Interviewer: This site on a bacterial nucleoside deaminase mixes greasy aromatic side chains with histidines and loops carrying both charges. How does a small helical binder cover the greasy parts while satisfying the polar ones?

The target sequence is MPDQIEELMARAYALARSAVAHGNHPFGALLVKDGEILVEAENEVVTTRDVTRHAETALVAKATMELDGKTLAASTLVTSTEPCIMCCGAIHWAGIGRIVFGVRAQQMVRTFDGEYRGIPCRDVFARINPEVEINGPVLENEGLQTHAEFWPEFLGR

The 67-residue starting binder is KPLTRDQQQLVDLRDRFRARRESGKVSGKTAALARRLERKISKELATGAKDVNPFAYQHIFNMLFGQ

Computed backbone of the complex, before any changes:
Amino acid sequence: MPDQIEELMARAYALARSAVAHGNHPFGALLVKDGEILVEAENEVVTTRDVTRHAETALVAKATMELDGKTLAASTLVTSTEPCIMCCGAIHWAGIGRIVFGVRAQQMVRTFDGEYRGIPCRDVFARINPEVEINGPVLENEGLQTHAEFWPEFLGR
Amino acid sequence: KPLTRDQQQLVDLRDRFRARRESGKVSGKTAALARRLERKISKELATGAKDVNPFAYQHIFNMLFGQ
Repeated sequence: MPDQIEELMARAYALARSAVAHGNHPFGALLVKDGEILVEAENEVVTTRDVTRHAETALVAKATMELDGKTLAASTLVTSTEPCIMCCGAIHWAGIGRIVFGVRAQQMVRTFDGEYRGIPCRDVFARINPEVEINGPVLENEGLQTHAEFWPEFLGR
Repeated sequence: KPLTRDQQQLVDLRDRFRARRESGKVSGKTAALARRLERKISKELATGAKDVNPFAYQHIFNMLFGQ
């Protein structure tokens, strides 16, 4: 299981790089059940002009159209970066049972000298559904490379 | 000449960055970053560029100030 989680996270990081290649932001996610990838998604905020189209929300939209609630509850969402409060809400409404994230949001914002003031996803779920299992960071240094390349370039450093 | 929708979104975001910077509730580091973003937006608006991307600035704003 641990070796497979790192392989799945590396794939989420590849989706994050694909999002950047498509003109979006460096975030990717996938849904896994029993070692099989059921759904993949990437950030689409820029190309759809939809501030809510994060990788996780795009994933939830696809997954809930295609999968039943029993499958979603038995599934793990593997996402490149710690989900924000909006994405936590989408994951919660989908009934997804487990979350694994690569890069902590606090570490991501440090790539552009920021200070993260959002609510950590563990704190969100502690209040809305403490039964959701959350693991991370996973392969954090690998995941930080894409953020460290993308955000300073955008800011003109 | 009127601003495009995207250019108006950038003006609005610049105002929001300034408001948060001036709120007295952010660190000096966060205030300096907000000022840099305000200057970057101002430069993009001054060039009249059509390929402005307000959603990247919105994303940064939400990462720094959203909950």

Designer: Every structure and binding outcome here is computed, not measured. Initially, the binder's helix 3 lies against target H25, F27, F112, W151 and F154. Helix 2 reaches target F112, F154 and L155, and binder D6 forms a salt bridge with target R49.

Interviewer: After D6R and F55Q, does predicted binding go down?

Designer: No, it stays about level. Binder R6 replaces the salt bridge with a like charge beside target R49, and Q55 loses target V45. New bonds from the binder's 51–53 loop to target R49 and V46 may compensate. The starting binder remains the working design.

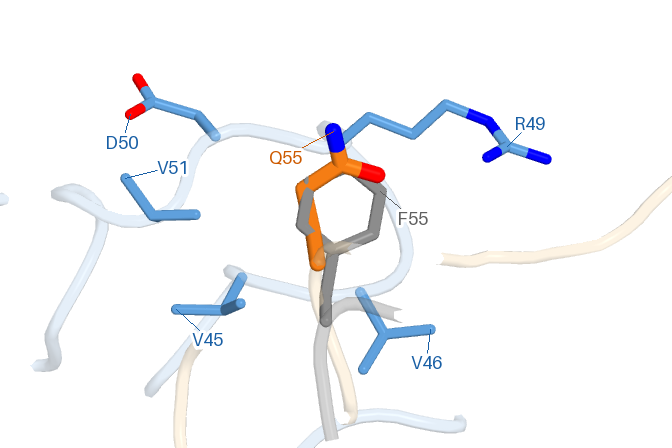
F55Q beside target V45, R49 and V51, with the old side chain gray, the new one orange and target residues blue. Only one of the repeated predictions is pictured each time, with dashes for its possible hydrogen bonds; the text goes by what most predictions agree on, which may be fewer bonds.

Interviewer: Do K25D, L33E, N53I and A56M make the modelled binder stickier?

Designer: No, far less sticky, and they are dropped. Binder L33 originally rests on target F112, and A56 on target F154. A charge at 33 could be costly against that ring, but the variant has no reliable pose to explain the loss.

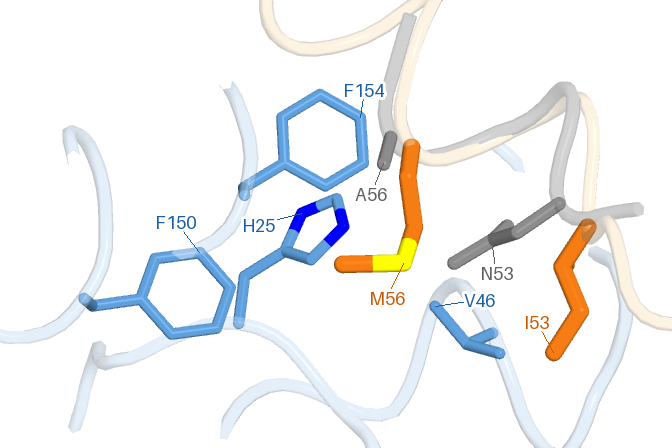
A56M and N53I with target H25, V46, F150 and F154.

Interviewer: Is the H59D variant predicted to bind less well than the working design?

Designer: No, it binds better and becomes the working design. In helix 3, H59 hydrogen-bonds to target H25 and leans on target F27 and W151. D59 gives up those two rings but bonds to target H25, N43 and H54. A compact carboxylate seems to suit this cluster of hydrogen-bond donors.

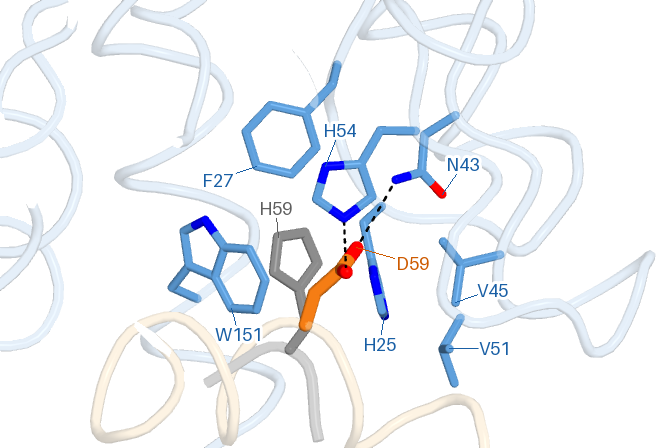
H59D among target H25, F27, N43, H54 and W151.

Interviewer: With Q9I, L37M, N53Q and M63H, does computed binding fall?

Designer: Yes, sharply, so none stays. Binder M63 touches target M108, F112 and W151, while H63 keeps only M108. Binder Q53 also loses the bond to target V46's backbone. Lost hydrophobic cover is a plausible cause, though the substitutions cannot be separated.

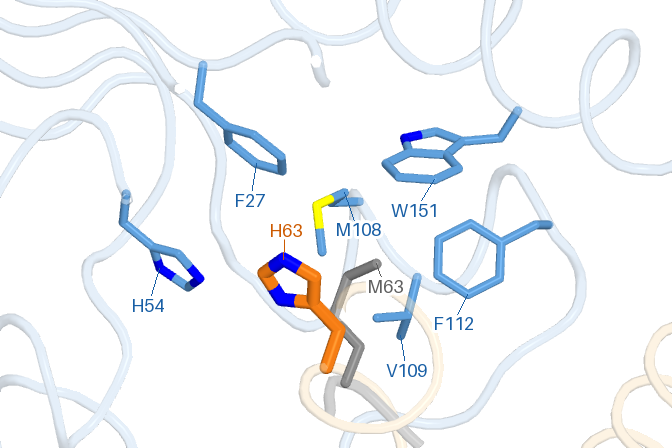
M63H near target M108, F112 and W151.

Interviewer: Should we expect N53H and A56L to make it stickier?

Designer: No, about equally sticky, so the working design stands. Binder L56 spreads over target H25, F150, W151 and F154, and H53 trades its bond to target V46 for one to R157. Meanwhile binder D59 loses its bonds to target N43 and H54, perhaps cancelling the gains.

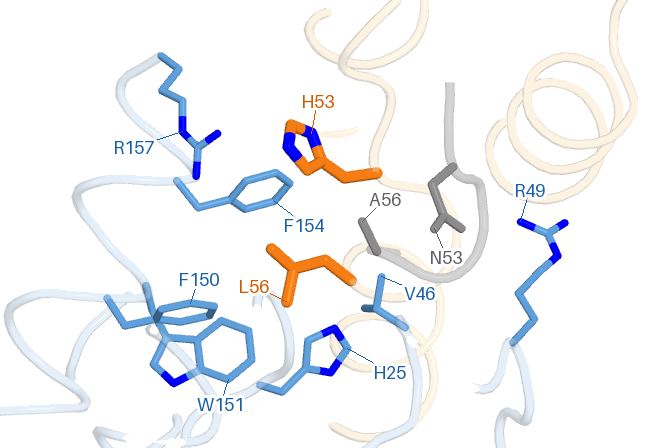
A56L and N53H with target H25, F150, W151, F154 and R157.

Interviewer: Does the variant with A56Q and M63Y bind less well in the prediction?

Designer: Yes, less well, and it is set aside. Binder Y63 reaches target V109 and R117 but leaves F112 and W151. The backbone bond from binder 56 to target H25 disappears, as do binder D59's bonds to target H25 and N43. The larger side chains may unseat helix 3.

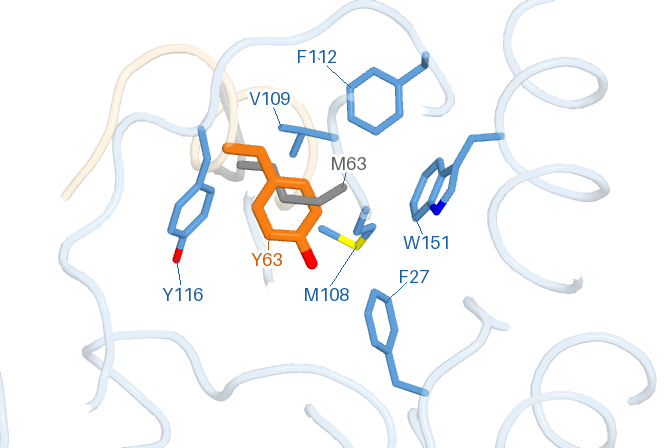
M63Y with target M108, V109, F112 and W151.

Interviewer: After T30D, F55L, A56Y and D59A, is binding predicted to drop?

Designer: Yes, steeply, and they are discarded. Binder D30 gains a salt bridge to target R117, L55 meets target V45 and V46, and Y56 reaches target F150 and F154. But alanine at 59 cannot reproduce aspartate's hydrogen bonds, which is a likely contributor.

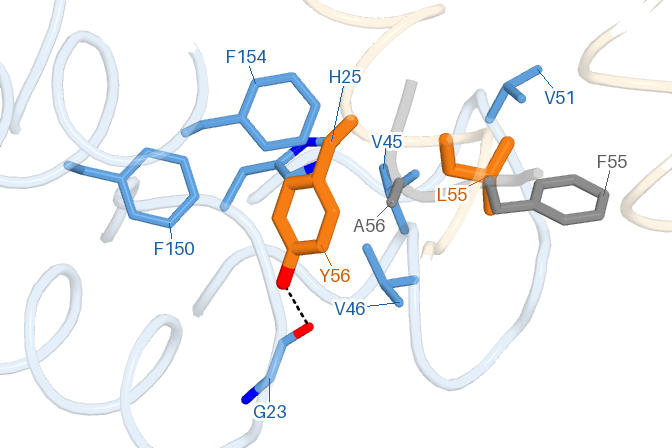
F55L and A56Y near target H25, V45, V46, F150 and F154.

Interviewer: Do T30E, F55A, A56P and I60V make it stickier in the model?

Designer: Yes, stickier, and all four enter the working design. In helix 2, T30 only grazes target E115. E30 bonds to that residue's backbone and pairs with target R117, despite E115's nearby negative charge. In helix 3, A55 meets target V45 and R49, P56 meets target V46 and F154, and V60 meets target W151 and F154. Smaller side chains at 55 and 60 may let the helix settle, but no single substitution can claim the gain.

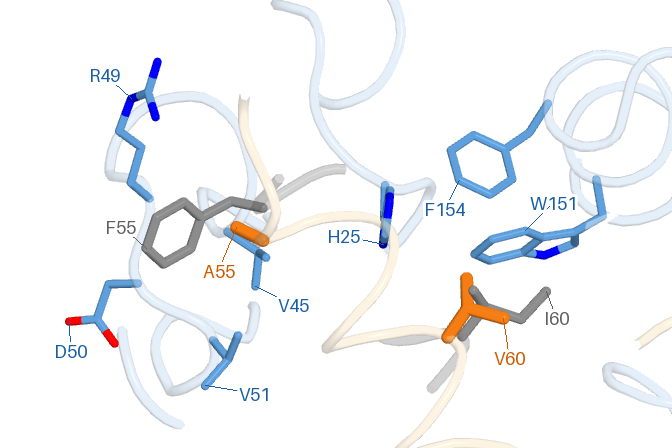
F55A and I60V with target V45, R49, W151 and F154.

Interviewer: Is the E30K variant expected to bind less well?

Designer: Yes, less well, so E30 stays. Lysine keeps the bond to target E115's backbone, but the salt bridge with target R117 becomes a meeting of positive charges. This suggests R117 matters more to this position than E115's charge does.

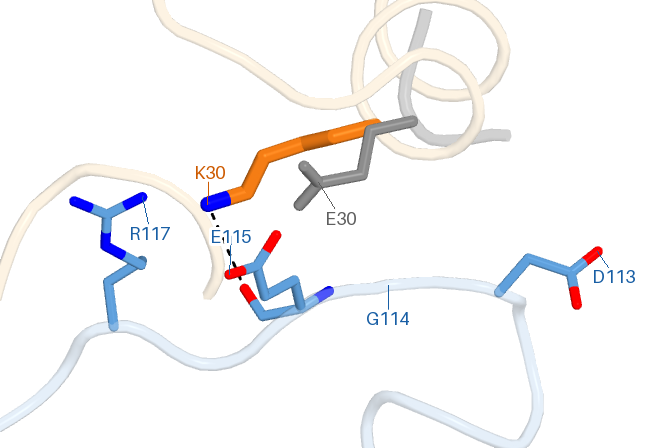
E30K beside target E115 and R117.

Interviewer: Following K1S and A34V, does modelled binding go down?

Designer: No, it goes up, and both join the working design. Neither binder position touches the target steadily, before or after. Binder E30 gains contact with target G114, and binder R36 no longer sits near target R157's like charge. The effect may be indirect, and the contacts do not settle it.

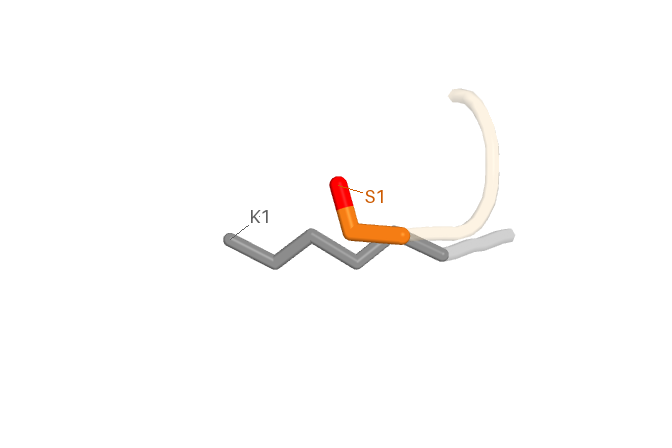
K1S, with no target residue close enough to be drawn.

Interviewer: Does L37F make the binder stickier, by prediction?

Designer: No, about equally sticky, and L37 stays. This helix 2 leucine touches target L155, and phenylalanine adds target F154. Leucine apparently supplies enough hydrophobic cover already.

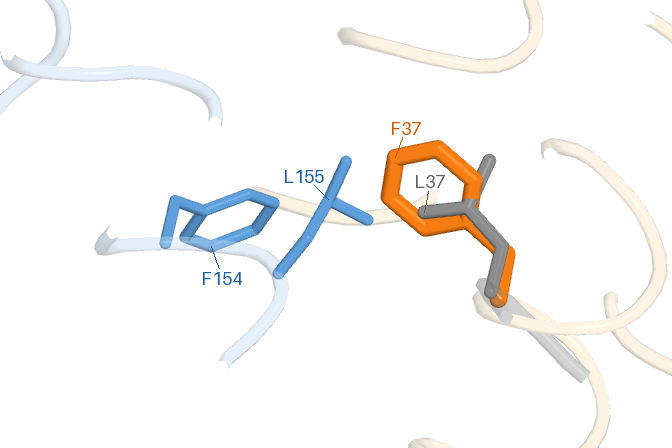
L37F against target F154 and L155.

Interviewer: Does the L33W variant have weaker computed binding than the working design?

Designer: No, it does about as well, and is not adopted. Both side chains sit against target F112 and L155, so the larger ring finds no new partner.

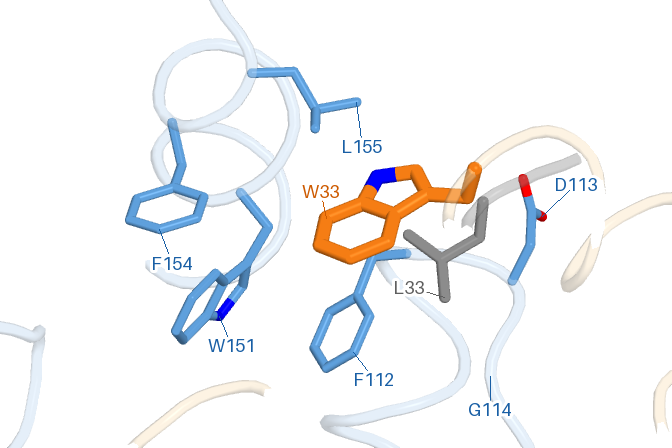
L33W with target F112, F154 and L155.

Interviewer: With K40W, D51E, M63W and Q67L, does predicted binding decline?

Designer: Yes, it declines, and none is kept. Binder W40 loses lysine's bond to target F154's backbone, E51 loses contact with target R49, and L67 loses the bond to target Y116. Binder W63 reaches target H54, C84, M108 and Y116 but leaves W151. The added bulk may not repay the lost hydrogen bonds.

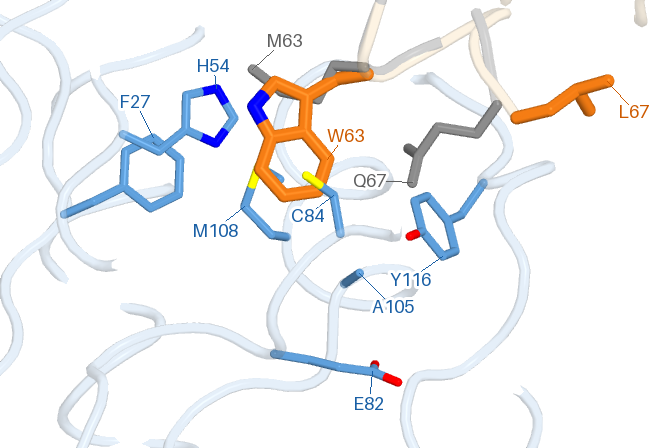
M63W and Q67L with target F27, H54, C84, M108 and Y116.

Interviewer: Is A55S expected to make it stickier?

Designer: No, about equally sticky, so A55 remains. Serine keeps the contacts with target V45 and R49 and adds a bond to R49's backbone. That bond may only offset the cost of taking a hydroxyl out of water.

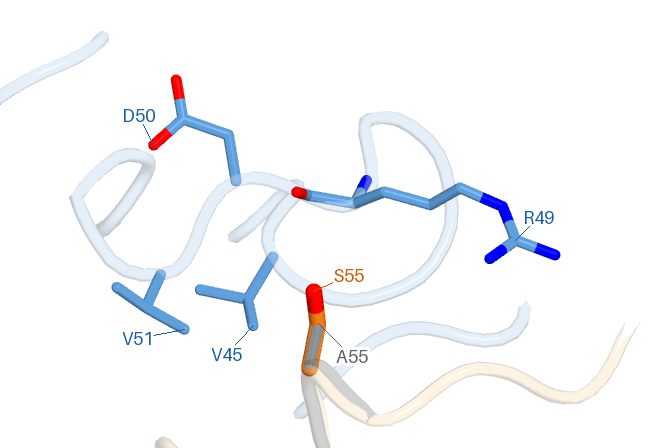
A55S beside target V45 and R49.

Interviewer: Does the variant with E30K and D59V bind less well in the model?

Designer: Yes, far less well, and both are rejected. Binder K30 loses the salt bridge and hardly reaches the target loop. Binder V59 touches target H25, V45 and V51 but cannot replace aspartate's bonds to target H25 and H54. E30K alone is unfavorable in an earlier design, so V59 probably deepens the loss.

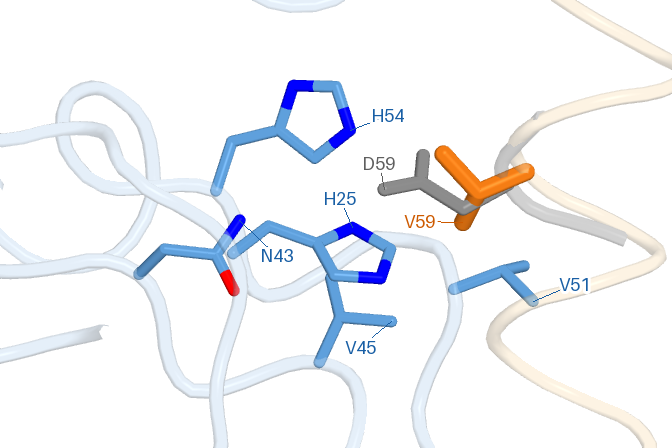
D59V among target H25, V45, V51 and H54.

Interviewer: After P54L and F65I, is computed binding lower?

Designer: Yes, it is lower, and the working design stands. Binder P54 only brushes target R49, and L54 has no stable contact. Binder F65 rests on target R117, which I65 scarcely reaches. A flat ring may suit arginine better, though losing proline could also alter the start of helix 3.

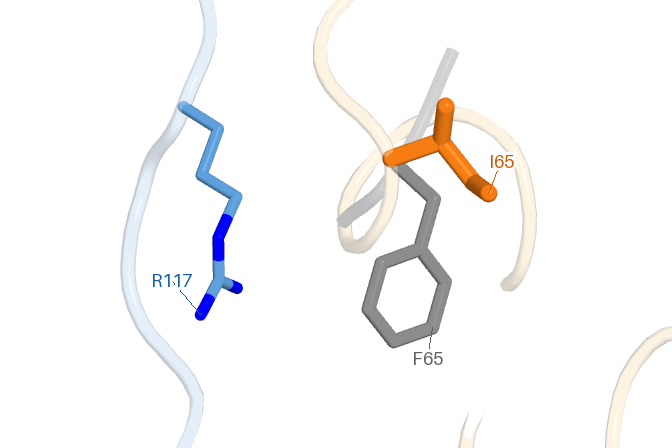
F65I next to target R117.

Interviewer: Does Q67V make the predicted interface stickier?

Designer: No, about equally sticky, and Q67 stays. Valine gives up the bond to target Y116 and only skims target R117 and G118, so that terminal bond seems dispensable.

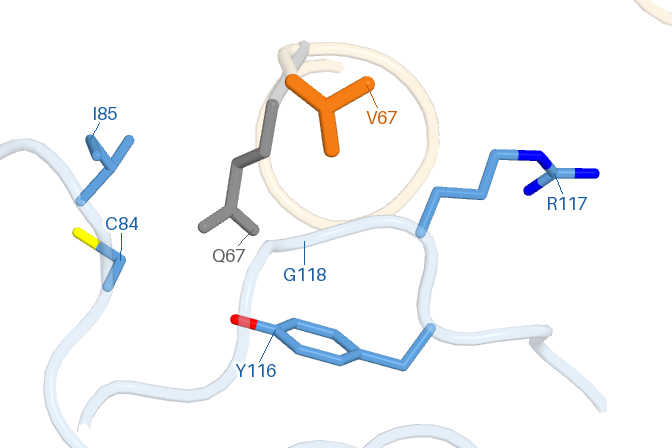
Q67V near target Y116, R117 and G118.

Interviewer: Which design comes out best overall?

Designer: The one carrying K1S, T30E, A34V, F55A, A56P, H59D and I60V. It is predicted to bind far better than the start, with a confidently modelled interface.

Its sequence is SPLTRDQQQLVDLRDRFRARRESGKVSGKEAALVRRLERKISKELATGAKDVNPAPYQDVFNMLFGQ

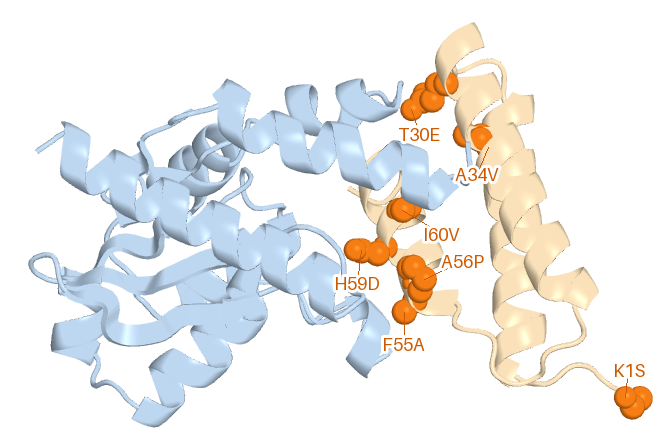
The final complex, with the target pale blue, the binder pale orange and side chains that differ from the start as orange spheres.

Interviewer: What does this target want from a binder?

Designer: The predictions favor two acidic anchors: aspartate at binder 59 for target H25 and H54, and glutamate at binder 30 for target R117. Those have the clearest support, each from a single substitution.

Around them, they favor moderate hydrophobic side chains against target F112, W151, F154 and L155: leucines at binder 33 and 37, valine at 60 and methionine at 63. Alanine or serine serves at 55. Proline at 56 and phenylalanine at 65 look useful, though the evidence comes only from combined substitutions.

They argue against lysine at 30 and, less directly, against a nonpolar residue at 59 or a ring at 63. Enlarging 33 or 37 brings no clear predicted gain.